User: How can a binder suit a site that mixes exposed hydrophobic side chains with both positive and negative charges? The target is uracil-DNA glycosylase, and the binder is an 86-residue minibinder.

Target sequence: MSCKWYNLCPLRRYERQGRISGFWADNYCKAAENWKNCKRFQQSQNGVYHPDNMMPDGTIDESLDN

Starting binder: NIHYSERQKEFILEKFQMMMEEIHRVATDPREKFRAEVFIVDIKDMTMKGADPRELIKIAQKEQLKFSSAMNSVFSMLLSLLRLLA

Predicted complex (target, then binder):
């Protein structure tokens, strides 16, 4: 079981562009025991704004476009 | 509830992915971009769970009124997909 936003999440775009590795997908997005701990998921569920370049642990990667 | 085949689900998901890319391309306001993304994901989820496309069309037409004209292409793509499924 994985995050219901997986295929539509902005992180997929960064991965396709080679801008980030598969680390976040492997440890959050596709992790059956950890995807619910993703800050992006939690904020989306609650209607709380977050930028595209916020990682699942809540950190902002300023090197990525928003 | 409508049941889609796996092949149909792949087609539908591809179309929603294109809508997300279009939001990224056309959005000028980050908060509007976020609201659009949440809405598109919600409609995708309802579609994949078998919600009636005709009801989703009504929901989408009403929701479009809450967005700037920058989002018109996104809603056009969404409505085209839903009408195909109806």
């Amino acid at each position: 079981m994985s995050c219901k936003w997986y295929n539509l999440c902005p992180l997929r775009r960064y991965e396709r562009q080679g801008r980030i590795s598969g680390f976040w997908a492997d440890n959050y997005c596709k992790a059956a025991e950890n995807w619910k701990n993703c800050k992006r998921f939690q904020q989306s569920q609650n209607g709380v704004y977050h930028p595209d370049n916020m990682m699942p642990d809540g950190t902002i990667d300023e090197s990525l476009d928003n | 509830n409508i049941h889609y085949s796996e092949r149909q689900k792949e087609f539908i998901l591809e179309k929603f992915q294109m809508m997300m890319e279009e939001i990224h391309r056309v959005a000028t306001d980050p908060r509007e971009k976020f609201r659009a993304e949440v809405f598109i994901v919600d409609i995708k989820d309802m579609t994949m769970k078998g919600a009636d496309p005709r009801e989703l069309i009504k929901i989408a037409q009403k929701e479009q009124l809450k967005f700037s004209s920058a989002m018109n292409s996104v809603f056009s793509m969404l409505l085209s997909l839903l009408r195909l499924l109806a």

Model: It has to cover nonpolar surface while giving nearby polar groups suitable partners. All structures and binding effects discussed here are computed, not measured. Each trial is compared with the parent sequence, meaning the best design so far.

User: Binder K44, in helix 2, touches target L8 and hydrogen-bonds to the backbone of target K4. What does K44Y do?

Model: It scores far above the start and becomes the parent sequence. Tyrosine gives up the hydrogen bond but still rests against L8. An aromatic ring probably suits that leucine better than a flexible, charged chain does.

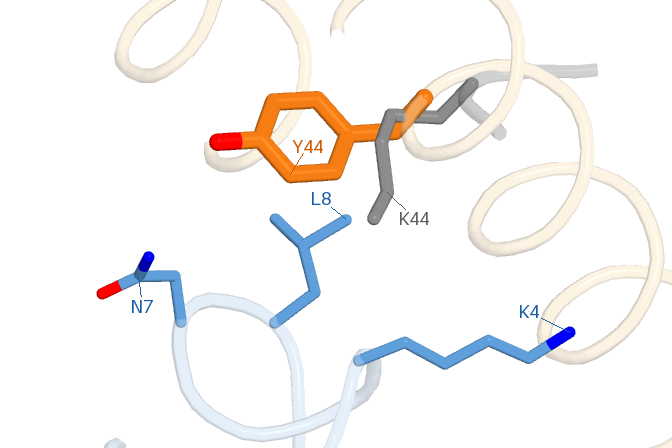
K44Y near target K4, N7 and L8, with the old side chain gray, the new one orange and target residues blue. These views use one predicted model apiece and draw its polar contacts as dashes; the text goes by what most predictions agree on, which may be fewer bonds.

User: In helix 1, E21 forms salt bridges with target R13 and R16. How does E21Y fare?

Model: It ranks about level, so the parent sequence stays. Tyrosine lies against R13 and hydrogen-bonds to R16, while binder H24 gains a hydrogen bond to target D65. These may offset the lost salt bridges.

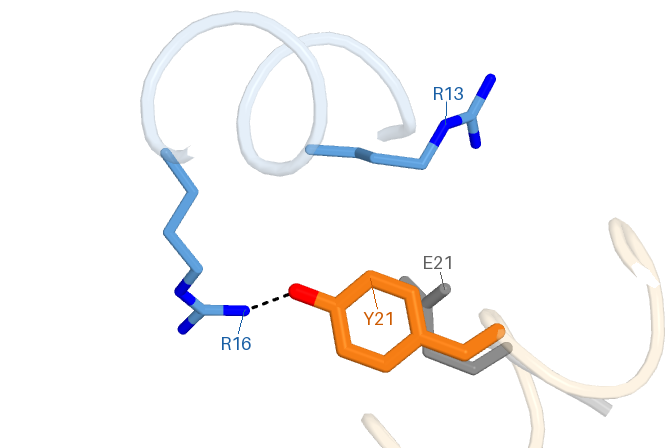
E21Y beside target R13 and R16.

User: Binder V38 touches target W5. What about V38I?

Model: The substitution is predicted to be harmless, but is not kept. Isoleucine also meets W5, and its extra carbon apparently adds little.

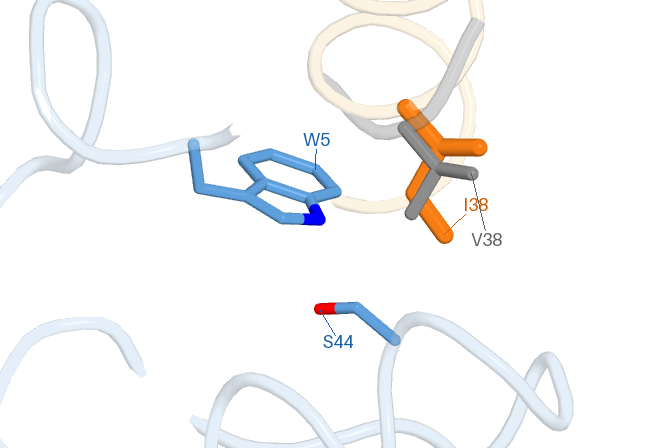
V38I with target W5 and S44.

User: And V38N, at that same contact?

Model: That ranks lower. Asparagine leaves W5 and only grazes target S44, suggesting that a polar amide fits here less well than a branched hydrocarbon.

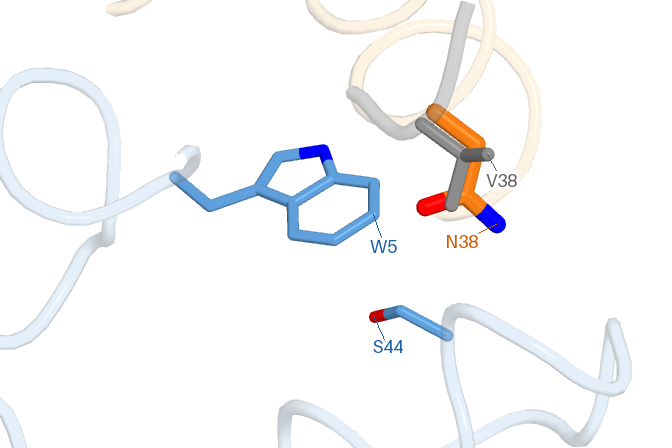
V38N with target W5 and S44.

User: Binder K33 forms a salt bridge with target D52, but sits near the positive target R13. What happens with K33A?

Model: It is a far poorer predicted binder. Alanine makes no lasting contact, and binder Q17 and P30 lose their packing against target L8 and Y49, respectively. The salt bridge seems to outweigh any repulsion.

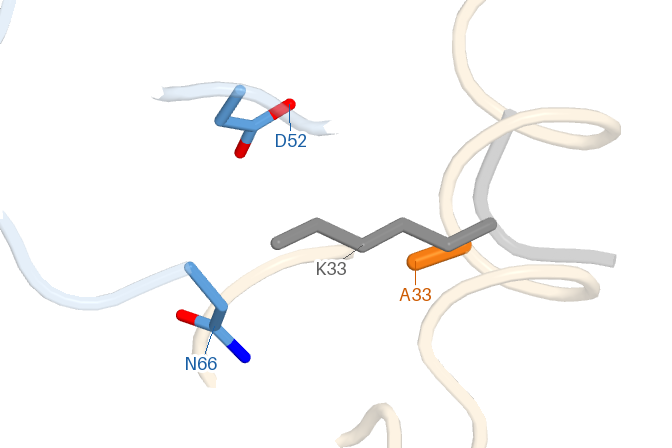
K33A near target D52 and N66.

User: What if K33I replaces that salt-bridging lysine?

Model: This also scores far below the parent sequence. Isoleucine just brushes target N66. Binder H24 gains a hydrogen bond to target D52, but binder Q17 loses target N7 and L8. Hydrophobic bulk appears unable to replace the charge.

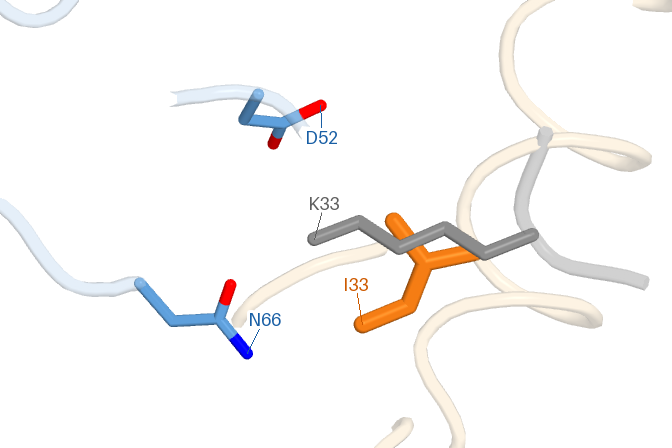
K33I near target D52 and N66.

User: Binder R31 lies against target Y49. How does R31Q compare?

Model: It is computed to be unfavorable. Glutamine still touches Y49, so the contacts alone don't explain the drop.

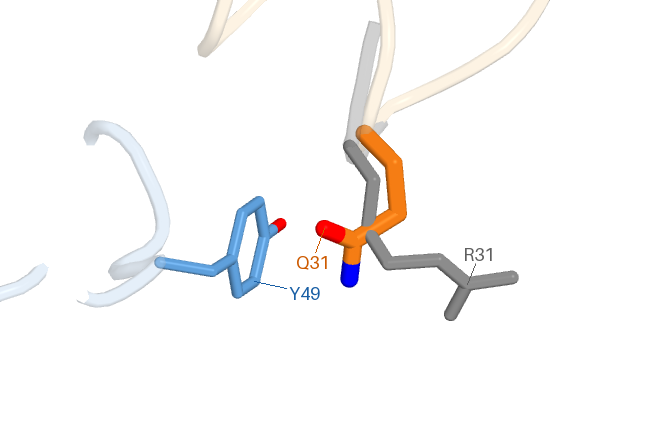
R31Q beside target Y49.

User: And R31N, facing the same tyrosine?

Model: It ranks far lower. Asparagine hardly reaches target Y49. The decline from arginine through glutamine to asparagine suggests that length matters, though arginine's charge may also favor the ring.

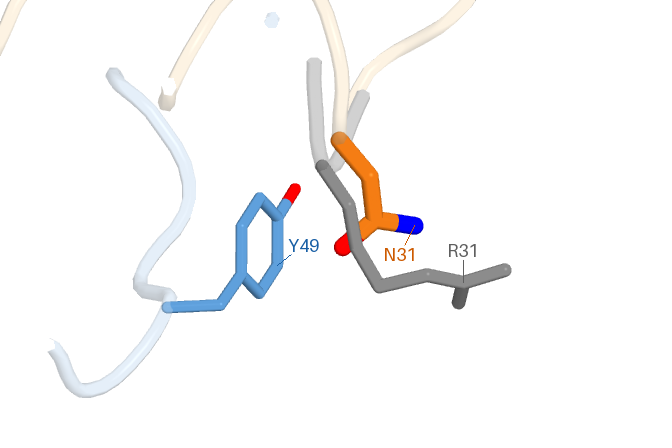
R31N beside target Y49.

User: Binder P30 also touches target Y49. What does P30W give?

Model: A much poorer predicted binder. Tryptophan meets Y49, but binder R31 no longer does, and binder Q17 and H24 lose their packing on target L8 and R13. The large ring may push the surfaces out of alignment.

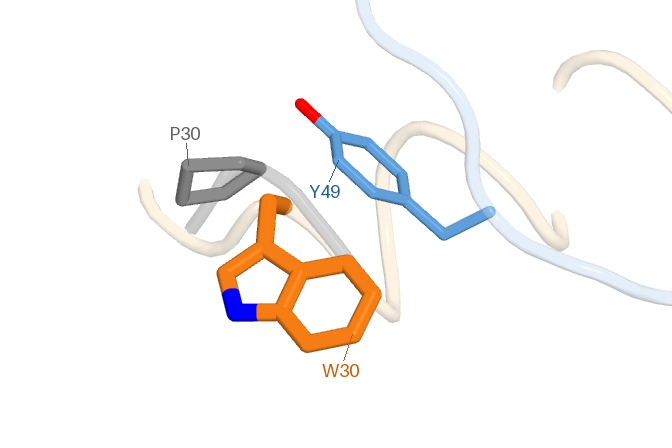
P30W beside target Y49.

User: Binder E37 sits near target D52, another acid. How does the E37Q trial go?

Model: It ranks higher, and the parent sequence now carries E37Q/K44Y. Glutamine hydrogen-bonds to D52, probably turning repulsion into attraction with little change in size. The gain comes despite binder V38 losing contact with target W5.

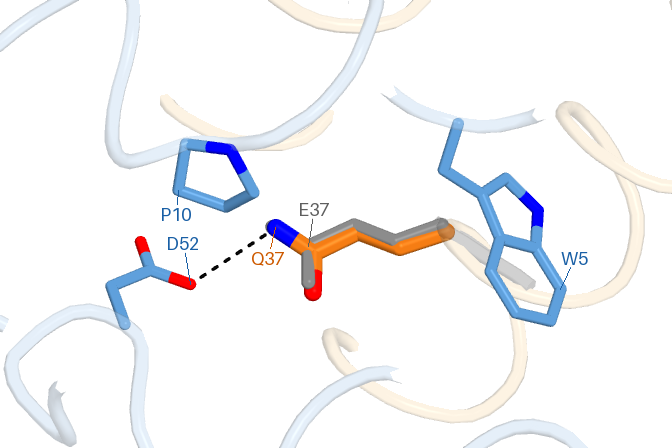
E37Q among target W5, P10 and D52.

User: Binder Q17 touches target L8 and hydrogen-bonds to the backbone of target N7. What about Q17H?

Model: It is predicted to be harmful. Histidine keeps L8, and binder V38 regains target W5, but the backbone bond disappears. The ring probably cannot place a donor where glutamine does.

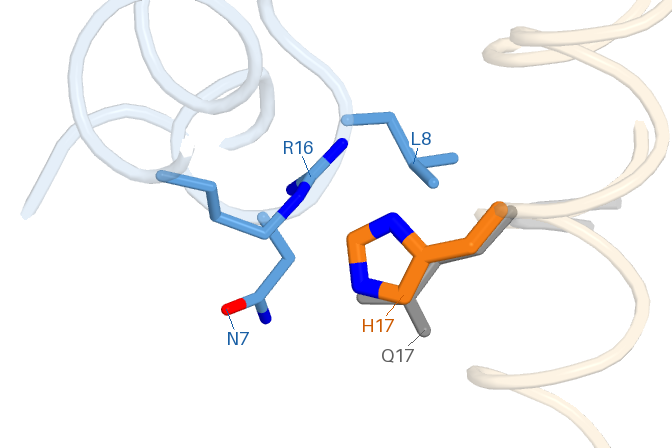
Q17H with target N7, L8 and R16.

User: Binder F34 spans target loop residues G47, V48, Y49 and H50. What follows from F34L?

Model: The design scores far below its parent sequence. Leucine retains only Y49 and H50. Binder L13 also loses target L8, although binder V38 regains target W5. Covering this loop may take a broad, flat ring.

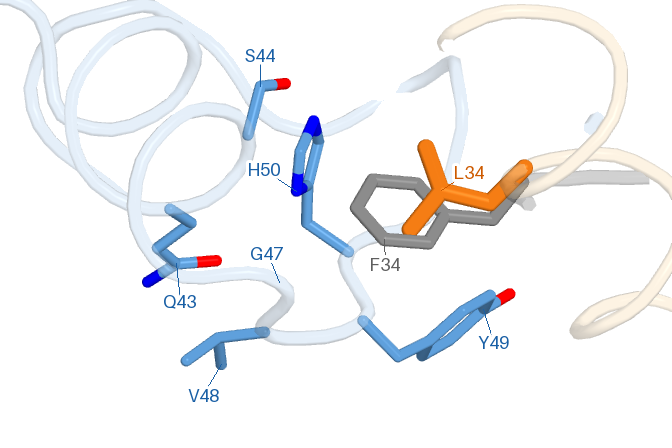
F34L with target Q43, S44 and G47 through H50.

User: And F34I, against that same loop?

Model: It too is computed to be strongly unfavorable. Isoleucine likewise misses target G47 and V48, and binder L13 and Q17 come off target L8. New packing of binder E21 on target R13 and binder V38 on target W5 apparently cannot make up for the ring.

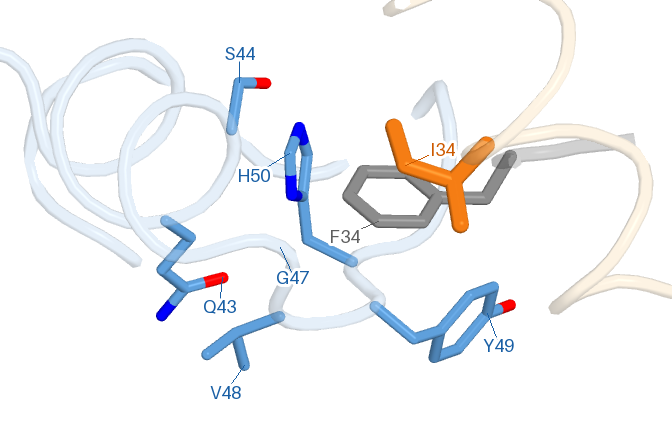
F34I with target Q43, S44 and G47 through H50.

User: Binder F16 rests on target L8. What does F16S change?

Model: The ranking is about the same, and the parent sequence stands. Serine still touches L8, and binder V38 regains target W5. This ring seems dispensable, perhaps because other binder residues surround L8.

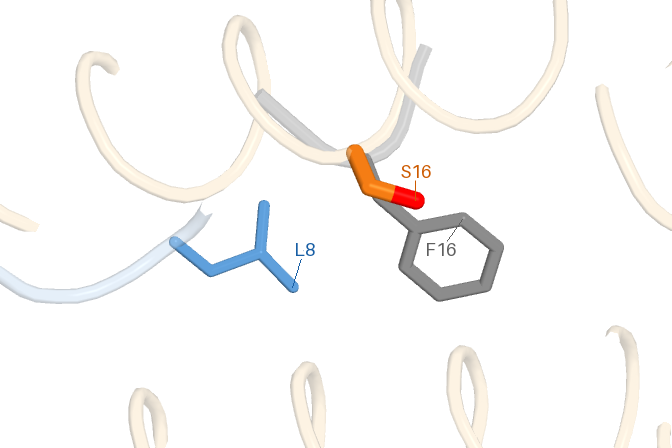
F16S beside target L8.

User: Returning to binder K33 and its salt bridge with target D52, how does K33N do?

Model: It ranks lower. Asparagine hydrogen-bonds to D52, and binder V38 meets target W5. Keeping a polar link may explain why the penalty looks milder than with alanine or isoleucine, though those trials had an earlier parent sequence.

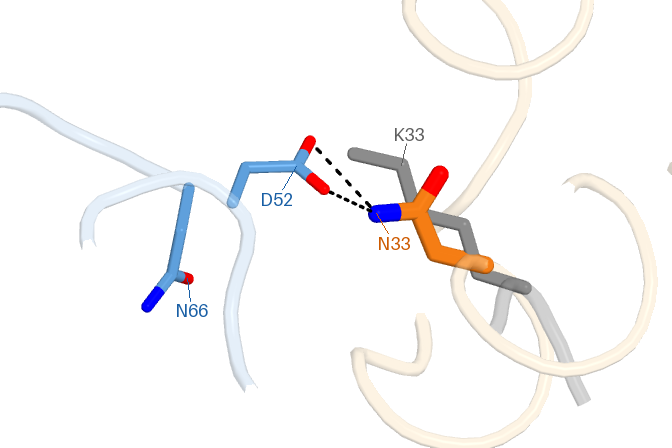
K33N near target D52 and N66.

User: What about F34T, where phenylalanine covers target G47 through H50?

Model: It scores below the parent sequence. Threonine touches Y49 and hydrogen-bonds to the H50 backbone. Binder Q37 and V38 gain target W5, V38 also reaches target S44, and binder K33 is no longer close to target R13. These changes may cushion the loss of the ring, compared with leucine or isoleucine.

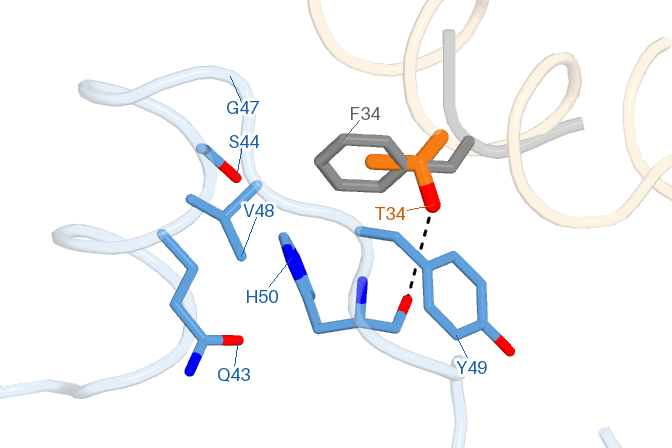
F34T with target Q43, S44 and G47 through H50.

User: Binder A36 has no consistent contact with the target. What is the effect of A36M?

Model: It is predicted to be neutral and is not carried forward. Binder V38 regains target W5, but methionine itself finds no partner, which likely explains the lack of effect.

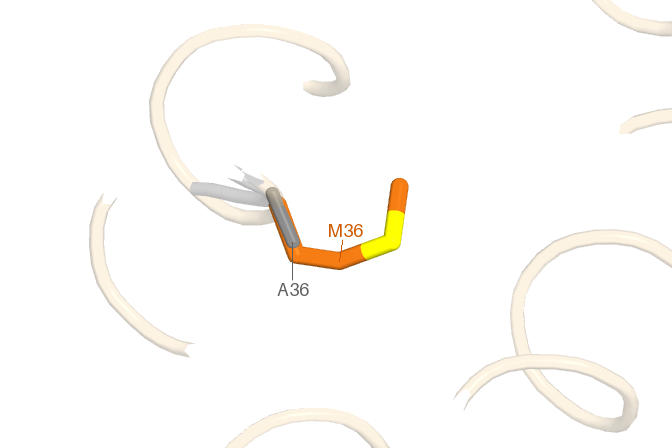
A36M, with no target residue close enough to draw.

User: Binder Q37 hydrogen-bonds to target D52. How does Q37S compare?

Model: It is a poorer predicted binder. Serine loses D52 and only skims target W5, probably being too short to maintain the bond. Binder V38 regains W5 and binder D42 forms a salt bridge with target K4, without making up the difference.

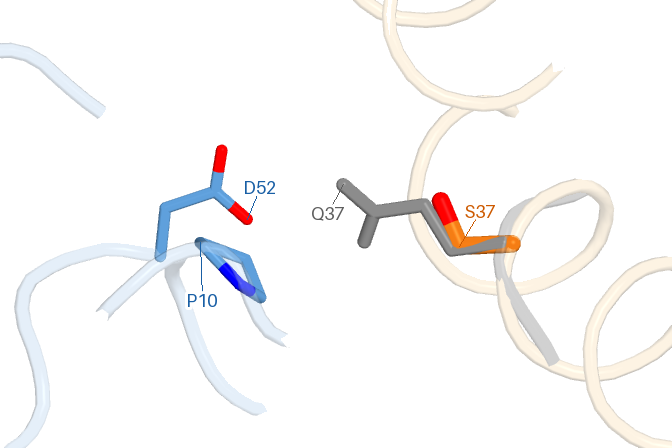
Q37S near target P10 and D52.

User: Which design is best overall?

Model: The one carrying E37Q/K44Y, which ranks far higher than the start and has a confidently predicted interface.

Its sequence: NIHYSERQKEFILEKFQMMMEEIHRVATDPREKFRAQVFIVDIYDMTMKGADPRELIKIAQKEQLKFSSAMNSVFSMLLSLLRLLA

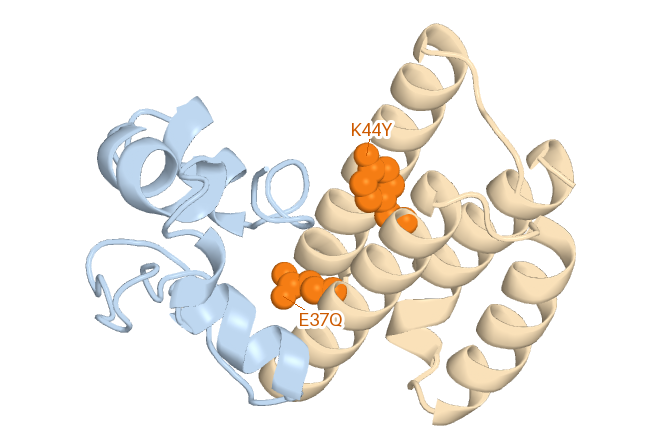
The whole final complex, with the target pale blue, the binder pale orange and the E37Q/K44Y side chains as orange spheres.

User: What does this target want from a binder?

Model: The predictions favor aromatic side chains at two binder positions: F34 across the target loop from G47 to H50, and Y44 against target L8. Binder L13, M20 and V41 also surround that leucine, though no trial tests them. Target Y49 is best served by a long arginine at binder position 31 and a compact proline at 30.

Among polar contacts, they favor giving target D52 both a positive partner, binder K33, and a neutral donor with enough reach, binder Q37. Binder Q17 supplies an amide for the backbone of target N7.

They disfavor an acid facing target D52, removing the charge at binder position 33 or the ring at 34, shortening 31 or 37, and placing tryptophan at 30, histidine at 17 or asparagine at 38. Binder positions 16, 21 and 36 look more forgiving, although each judgment rests on a single substitution.